Side-chain swaps in a minibinder designed against a Mucilaginibacter cytochrome c

The target was a mono/diheme cytochrome c family protein from Mucilaginibacter, or possibly one domain of it, and the starting design was a helical minibinder of 92 residues.

Target sequence: MKWKAIGLFALAVVGLAACQSESDLEFARYYAGGKVVYQSKCQNCHGSDGKGLGALIPPLTDLSKYKTDKVAMACLIKYGSSKSLNTAANTFGDKMPATDLPTVDIAKVTTYVTNSYGNKQGTTTTQQAEEYLKKCR

Starting binder sequence: SEEEYRKEIEELLKEARKLMKELDSLIKSMPKPSKEIKTDYRSYRFMAKALFKFGEELEKDFNEEKAKTLIFMIKAFKKSLKEFIEEVKAAQ

Computed backbone of the complex, before any changes:
């Protein structure tokens, strides 16, 4: 009787592991790939800790405004900022430069940054990024 | 101490400036750099300007936490920039 209960428990544990959601695996792929893109294309400016550089390079610690404006996030990453940051620290009117990344890498890096540094916004897929990028001007 | 931070920042910025001059020369000597090289080059130039500007601000109004941040960011920038310079050389 105890052996039958152990076998049923073992099947339940295996069943739960086999029922890992496809969305969890998708998130893991995008997040890991996004970290690689971040290190290659973003980290030089935003830092490995996402803290940026004072007023000149904004931190990535609160991306909540992009949770409701994902088009703006995708367009910013692809094409850079359209406005100069006109602060005391950025008086030469410099803008965030374009990365011009392929759509898949925009999806990956967006997933990474929006789920790092205190953010938790879930996966941005390549299909979603493609749709967002169609809306850039 | 403040003086130790100022000295380290000055040395790091001097080294970063030297690396940027090397990169500028390499890019200028390329007949047709790829779109990817041109995009990355613009990003390195932007970050160099930001680091120098932050250094100027820090020299006027010293702050230890800002100094630590600047040192961290210059060191990371220099490492990445050296790797990019080697990539550009390999692409010639």
């Amino acid at each position: 009787m105890k052996w039958k209960a152990i076998g049923l428990f073992a099947l339940a544990v295996v069943g739960l592991a086999a029922c890992q959601s496809e969305s969890d695996l998708e998130f893991a792929r995008y997040y890991a790939g996004g970290k690689v893109v971040y290190q290659s294309k973003c980290q030089n400016c935003h830092g490995s800790d996402g803290k940026g550089l004072g007023a000149l390079i904004p931190p990535l610690t609160d991306l909540s405004k992009y949770k409701t404006d994902k088009v703006a996030m995708a367009c910013l990453i692809k094409y850079g900022s359209s406005k100069s940051l006109n602060t005391a620290a950025n008086t030469f009117g410099d803008k965030m430069p374009a990365t011009d990344l392929p759509t898949v890498d925009i999806a990956k890096v967006t997933t990474y940054v929006t789920n790092s540094y205190g953010n938790k916004q879930g996966t941005t897929t390549t299909q979603q990024a493609e749709e967002y990028l169609k809306k850039c001007r | 101490s403040e003086e130790e931070y100022r000295k380290e920042i000055e040395e790091l910025l001097k080294e970063a400036r030297k690396l940027m001059k090397e990169l500028d020369s390499l890019i200028k000597s390329m007949p047709k750099p790829s779109k990817e090289i041109k995009t990355d080059y613009r990003s390195y130039r932007f970050m160099a300007k930001a680091l120098f500007k932050f250094g100027e601000e820090l020299e006027k109004d010293f702050n230890e936490e800002k100094a630590k941040t600047l040192i961290f960011m210059i060191k990371a920038f220099k490492k990445s920039l050296k790797e990019f310079i080697e990539e550009v050389k390999a692409a010639q």

The site on the target comprised a helical stretch from K41 to H46, the following loop from G47 to I57, and another loop from D94 to D100. All structures and outcomes described here were computed, with the effect of each swap inferred from prediction and never measured.

At the start, helix 2 of the binder supplied most of the interface. Its K35, D40 and K49 formed salt bridges with target D100, K41 and D94, respectively, while its T39, F46, M47, A50, K53 and F54 lay against the site. From helix 3, M73 touched target G47 and S80 hydrogen-bonded to target N44. Each mutant was built from, and compared with, the best design so far, called the baseline.

1. The first mutant combined K18->A in helix 1, S43->M in helix 2 and A76->E in helix 3. K18 had no steady contact with the target, S43 grazed target P97 and A98, and A76 grazed target N44. The swaps made predicted binding stronger, and all were carried forward. M43 lay against target P97 and T99, and E76 hydrogen-bonded to target S48, including its backbone. Binder Y44 and M73 also gained contact with target N44 and L53, respectively. The longer side chains probably reached surface that serine and alanine could not, whereas A18 remained outside the interface.

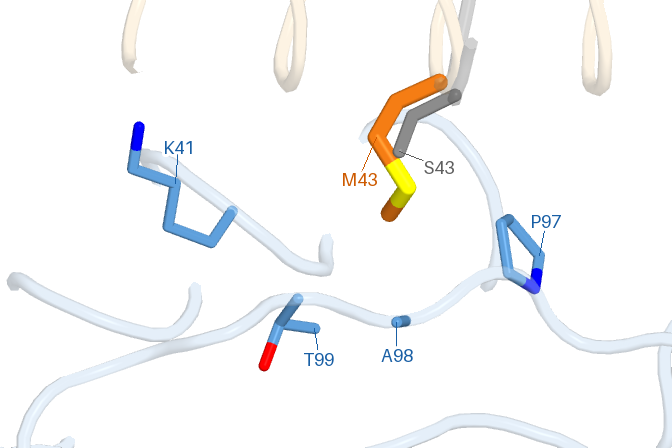
The S43->M swap, with the old side chain in gray, the new one in orange, and target K41, P97, A98 and T99 in blue. In every panel, a dashed line is a polar contact in that particular model; the text goes by what most predictions agree on, which may be fewer bonds.

2. L51->V and K53->Y in helix 2 were paired with E76->D. L51 had brushed target L53, K53 had rested on target L56, and E76 had bonded to target S48. With these swaps engineered in, the target was expected to find the binder a far looser partner, and the baseline stood. The mutant could not be placed on the target with confidence, so there were no contacts to explain the loss.

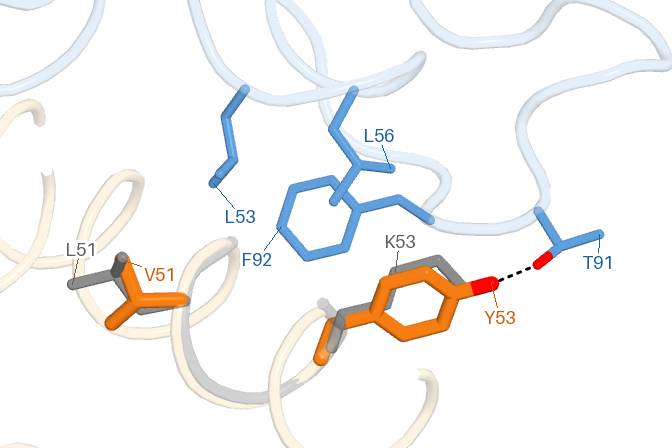
K53->Y and L51->V beside target L53, L56, T91 and F92.

3. A50->N and M73->R put polar side chains at nonpolar positions. In the baseline, A50 touched target I57 and F92, and M73 touched target G47 and L53. For this mutant, the interface was predicted to bind better, and it became the baseline. N50 lay against target L56 and I57, while R73 kept the contact with target G47 and hydrogen-bonded to the backbone of target N44, C45 and G52. Arginine can donate hydrogen bonds to several carbonyls at once, which plausibly suited the place where the target helix gives way to a loop, although its effect was not separated from that of N50.

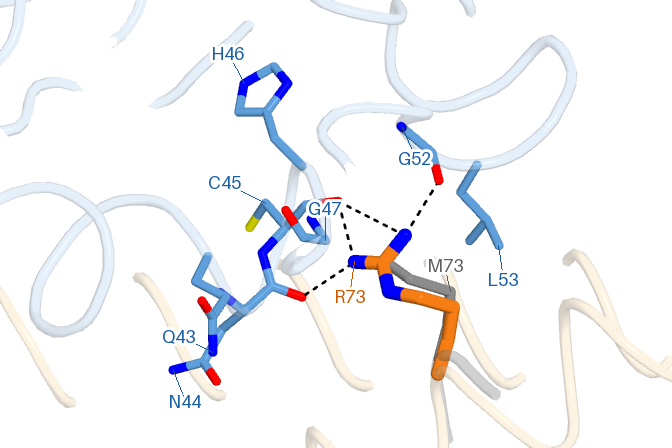
M73->R with target Q43 to G47, G52 and L53.

4. M43->T, F46->H and N50->M all fell in helix 2. M43 had covered target P97 and T99, F46 had spanned target C45, D94, K95 and P97, and N50 had met target L56 and I57. For predicted binding, the combination was detrimental, and it was dropped. M50 added contact with target D94, but T43 only skimmed target C45, and H46 retained just target D94 and P97. Reduced nonpolar cover around the target's proline was a likely cause.

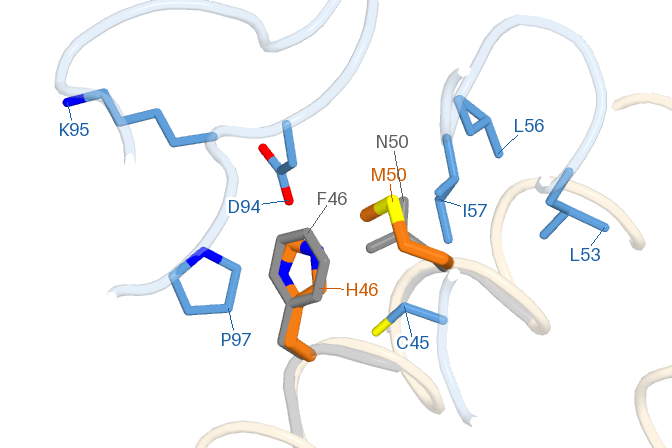
F46->H and N50->M among target C45, L56, I57, D94 and P97.

5. N50->I, F54->L and R73->F came next. N50 had touched target L56 and I57, F54 had touched target L53 and L56, and R73 had bonded to the target backbone. The swaps greatly weakened modelled binding and were not kept. I50 touched only target L56, L54 retained the partners of phenylalanine, and F73 rested on target G47 and L53. The hydrogen bonds from binder Y44 to target N44 and from binder E76 to target S48 also disappeared. A phenyl ring cannot replace arginine's hydrogen bonds, which probably contributed to the decline.

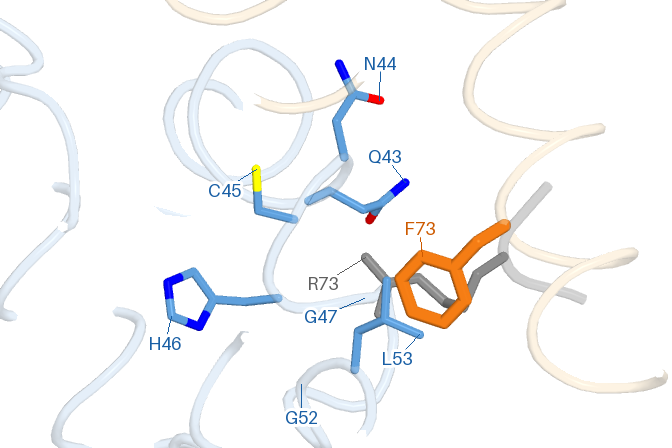
R73->F near target N44, C45, G47, G52 and L53.

6. F46->Y, K53->R and F54->M each preserved the broad character of the side chain. F46 had lain between target C45 and the D94 to P97 segment, K53 on target L56, and F54 across target L53 and L56. Together they made computed binding weaker, leaving the baseline unchanged. R53 still reached target L56, but Y46 lost target K95 and M54 lost target L56. Phenylalanine may have fitted one or both patches more closely than its replacements.

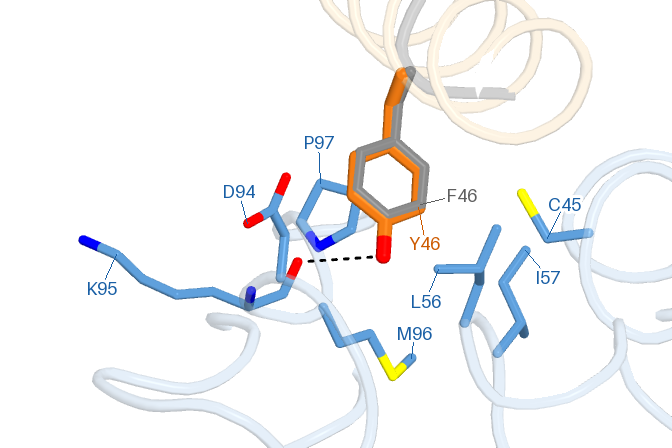
F46->Y with target C45, I57 and D94 to P97.

7. L51->F and F54->H altered neighbouring turns of helix 2, where L51 had only brushed target L53 and F54 had covered target L53 and L56. Once they were introduced, the target was predicted to find the binder a much looser partner, and neither was retained. F51 pressed against target L53 and H54 touched both target leucines, but binder Y44 lost its hydrogen bond to target N44 and binder N50 lost target I57. The more polar histidine may have suited the leucines poorly, or the bulkier F51 may have shifted the helix.

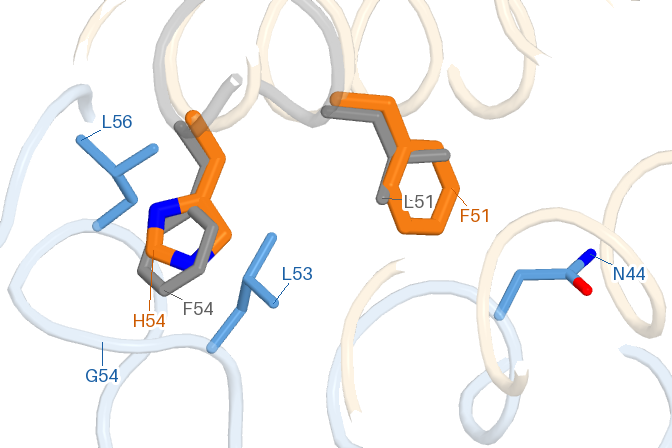
F54->H and L51->F beside target N44, L53, G54 and L56.

8. N50->W enlarged the residue that faced target L56 and I57, and R73->T shortened the one bonded to the backbone of target N44, C45 and G52. For this mutant, the interface was computed to bind far worse, and the baseline was kept. No reliable arrangement of the complex emerged. Threonine was presumably too short to reproduce arginine's bonds, though crowding by tryptophan was also possible.

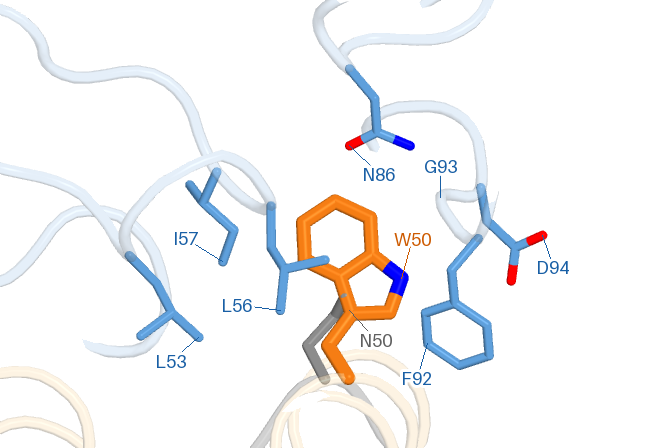
N50->W among target L56, I57, F92 and D94.

9. D40->F, Y44->L and R73->N replaced residues that made polar contacts: D40 with target K41, Y44 with target N44, and R73 with the target backbone. For modelled binding, the set was strongly detrimental, and it was discarded. The binder's position was again uncertain. Giving up a salt bridge and hydrogen bonds together offered a plausible explanation, but no single swap could be blamed.

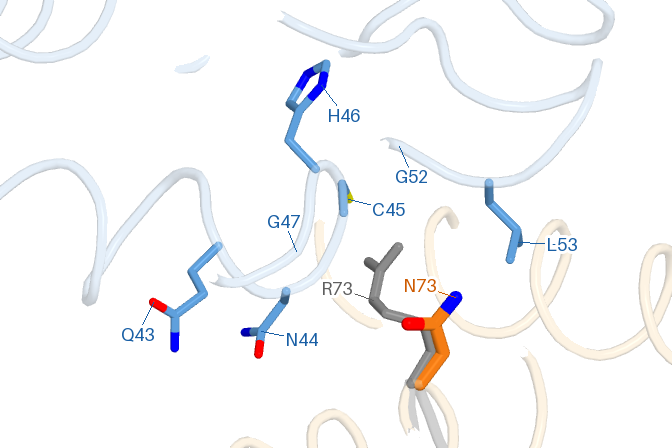
R73->N, overlaid on the baseline's pose, with target Q43 to G47, G52 and L53.

10. This mutant carried Y44->N, F46->R and F77->V. Y44 had hydrogen-bonded to target N44, F77 in helix 3 had grazed the same residue, and F46 had covered target C45, D94, K95 and P97. The swaps weakened predicted binding and were set aside. The binder's new N44 kept the hydrogen bond, and V77 remained marginal. R46 left target C45 but formed a salt bridge with target D94 and bonded to the backbone of target K95. Meanwhile, binder K49 lost its own bridge to target D94 and binder S80 lost its bond to target N44, suggesting that the new polar contacts came at the expense of existing ones.

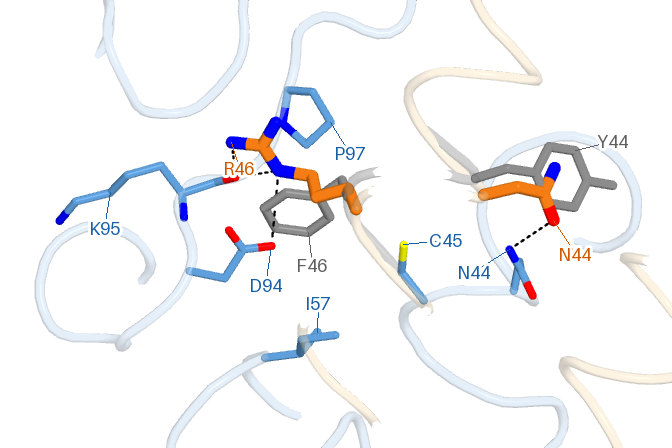
F46->R and Y44->N with target N44, C45, D94, K95 and P97.

11. R73->H, E76->G and S80->P ran along helix 3, whose old residues had hydrogen-bonded to the target's backbone, S48 and N44, respectively. They made expected binding much weaker, so the baseline remained. H73 touched target L53 and kept only the backbone bond to target G52, while G76 and P80 scarcely reached target N44. Beyond the lost bonds, glycine and proline both tend to destabilize helices and may have done so here.

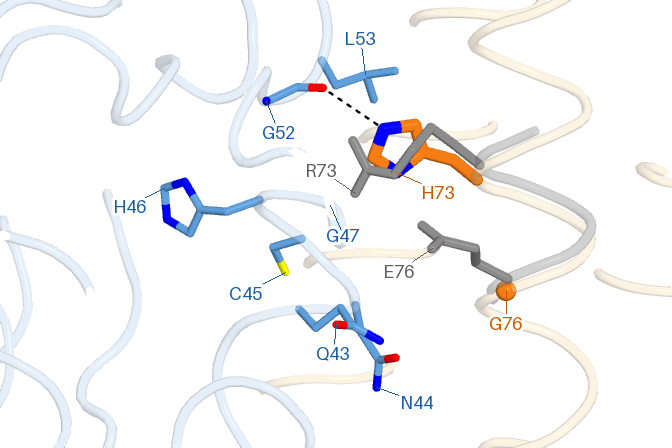
R73->H and E76->G near target Q43 to G47, G52 and L53.

12. M47->A and E57->M in helix 2 were combined with E87->K in helix 3. M47 had lain against target N44, C45 and I57, E57 had skimmed target L56, and E87 had no consistent partner on the target. With these swaps built in, the target was predicted to find the binder a tighter partner, and all entered the baseline. A47 touched only target N44, M57 settled on target L56, and K87 stayed out of the interface. Binder R42 gained a backbone hydrogen bond to target A98, and binder L51 and F77 closed onto target L53 and N44, although binder Y44 lost its hydrogen bond and binder N50 left target L56. The small alanine may have let the helices sit closer, and methionine probably suited a leucine better than glutamate had.

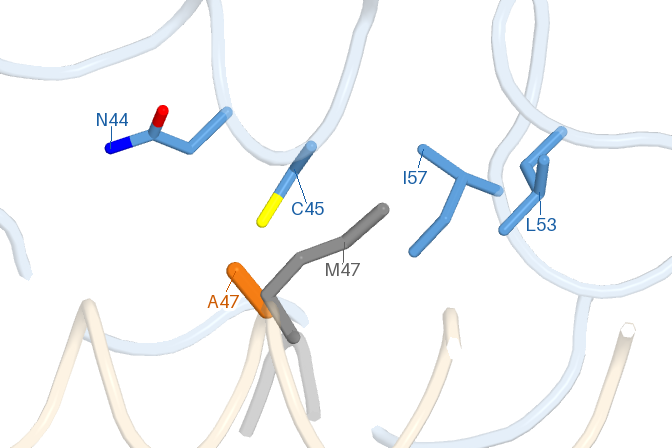
M47->A beside target N44, C45, L53 and I57.

13. M43->R, L51->Q and K53->T changed the residues resting on target P97, L53 and L56, respectively. For this mutant, the interface was expected to bind far worse, and it was not carried forward. No dependable model of the complex was obtained. Since those target residues are all nonpolar, charged, more polar or shorter side chains may have covered them poorly.

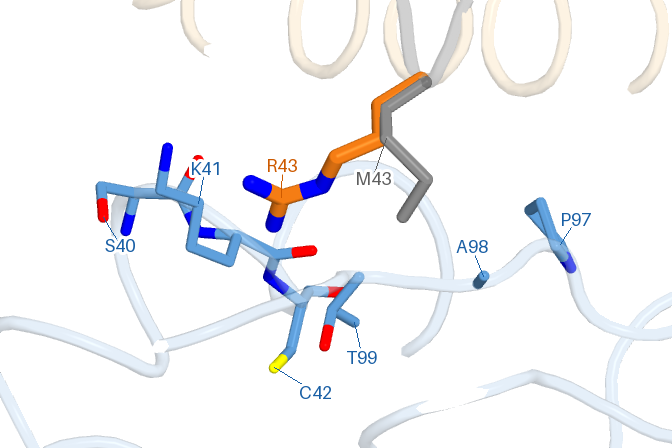
M43->R, overlaid on the baseline's pose, with target K41, P97, A98 and T99.

14. F72->M and E76->D lay in helix 3, where F72 had grazed target S48 and D49 and E76 had hydrogen-bonded to target S48. For predicted binding, the pair was about neutral, and the baseline was retained. M72 only brushed target D49, D76 only brushed target N44 and S48, and a salt bridge from binder E36 to target K41 was lost. The bonds to target S48 therefore appeared dispensable in this background, hinting that the second mutant had suffered more from its helix 2 swaps than from E76->D.

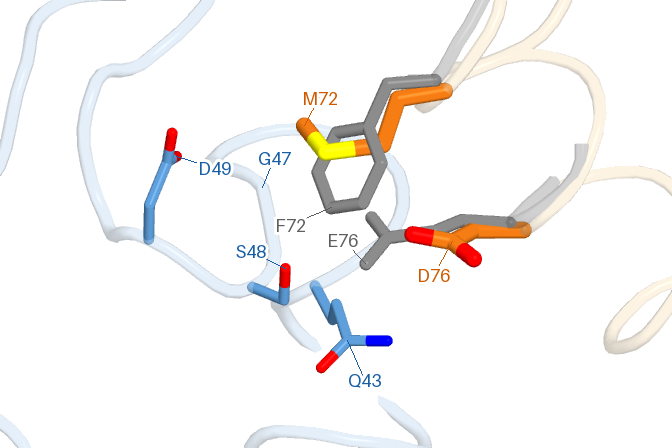
E76->D and F72->M with target Q43, G47, S48 and D49.

15. A47->T and K49->R modestly enlarged the alanine against target N44 and the lysine paired with target D94. They weakened computed binding and were dropped. Both new residues kept the old partners, while binder R42 lost its backbone bond to target A98. The contacts at the swapped positions did not explain the result, though a branched threonine might have hindered the close approach that alanine allowed.

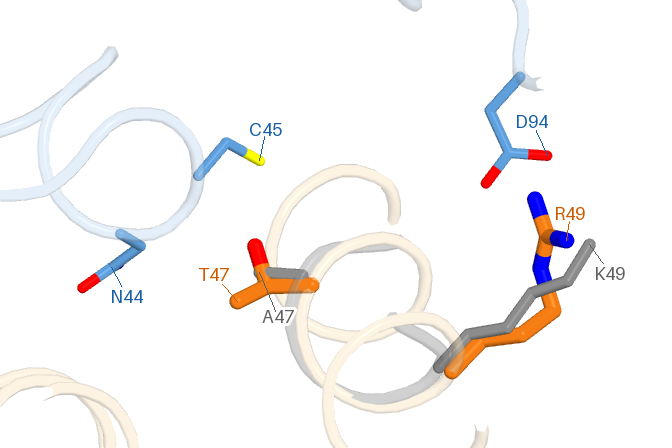
A47->T and K49->R beside target N44, C45 and D94.

16. N50->T changed the residue on target I57, and R73->M restored the starting methionine in place of the arginine bonded to the target backbone. The swaps made predicted binding weaker, and the baseline held. T50 touched target L56 and I57, M73 lay on target C45 and G47 without hydrogen bonds, and binder L51 lost target L53. As in the third mutant, positions 50 and 73 changed together, but the result again suggested that packing alone did not match arginine's backbone bonds.

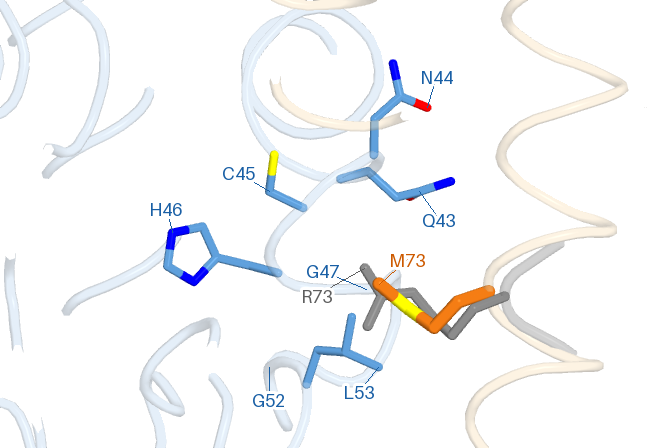
R73->M among target N44, C45, G47, G52 and L53.

17. F46->Y accompanied R73->F and F77->R, which exchanged an arginine and a phenylalanine one helical turn apart. F46 had covered target C45, I57, D94 and P97, R73 had bonded to the target backbone, and F77 had rested on target N44. With this set in place, the target was expected to find the binder a far looser partner, and the baseline stayed. Y46 bonded to the backbone of target K95 but otherwise held only target P97, and F73 lay against target C45, G52, L53 and I57. R77 bonded to the backbone of target Q43, N44 and C45, but not G52, while binder R42 and L51 lost their contacts. The relocated arginine apparently could not compensate for the other changes.

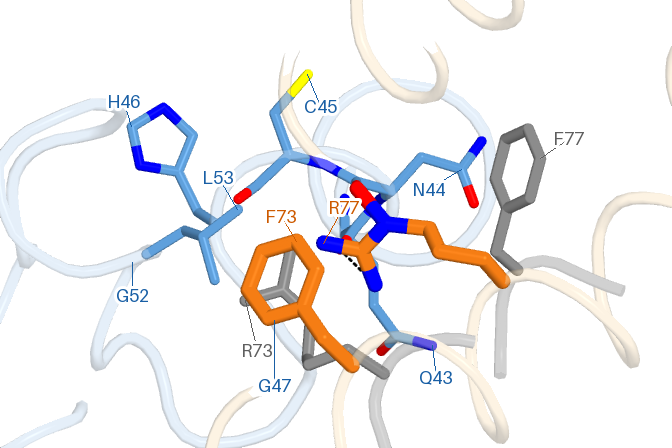
R73->F and F77->R with target Q43 to G47, G52 and L53.

The best design overall was the twelfth mutant, which carried K18->A, S43->M, M47->A, A50->N, E57->M, M73->R, A76->E and E87->K. It was predicted to bind far better than the starting design, and its interface was modelled with confidence.

Final binder sequence: SEEEYRKEIEELLKEARALMKELDSLIKSMPKPSKEIKTDYRMYRFAAKNLFKFGEMLEKDFNEEKAKTLIFRIKEFKKSLKEFIEKVKAAQ

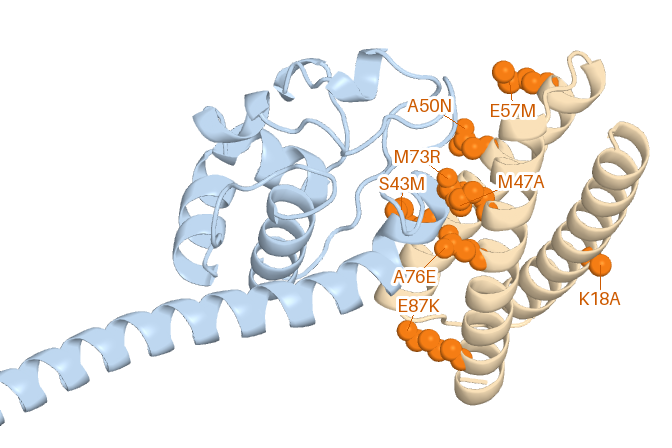
The whole final complex, with the target in pale blue, the binder in pale orange, and side chains that differ from the start as orange spheres.

Because swaps were always made in groups, the preferences of individual positions remained inferences. The predictions most consistently favored arginine at binder position 73, hydrogen-bonded to the backbone of target N44, C45 and G52, since every mutant that replaced it fared worse. On helix 2, they favored nonpolar cover: methionine at 43 and phenylalanine at 46 around target P97, and leucine at 51, phenylalanine at 54 and methionine at 57 over target L53 and L56. Between these patches, the favored design had a small alanine at 47 and asparagine at 50. It also held salt bridges from binder K35 to target D100, binder E36 and D40 to target K41, and binder K49 to target D94, along with a hydrogen bond from binder S80 to target N44, whereas the bonds of binder E76 seemed less important. The predictions argued against polar replacements over the target's proline and leucines, added bulk at binder position 47, helix-breaking residues in helix 3, and new contacts gained by displacing established ones.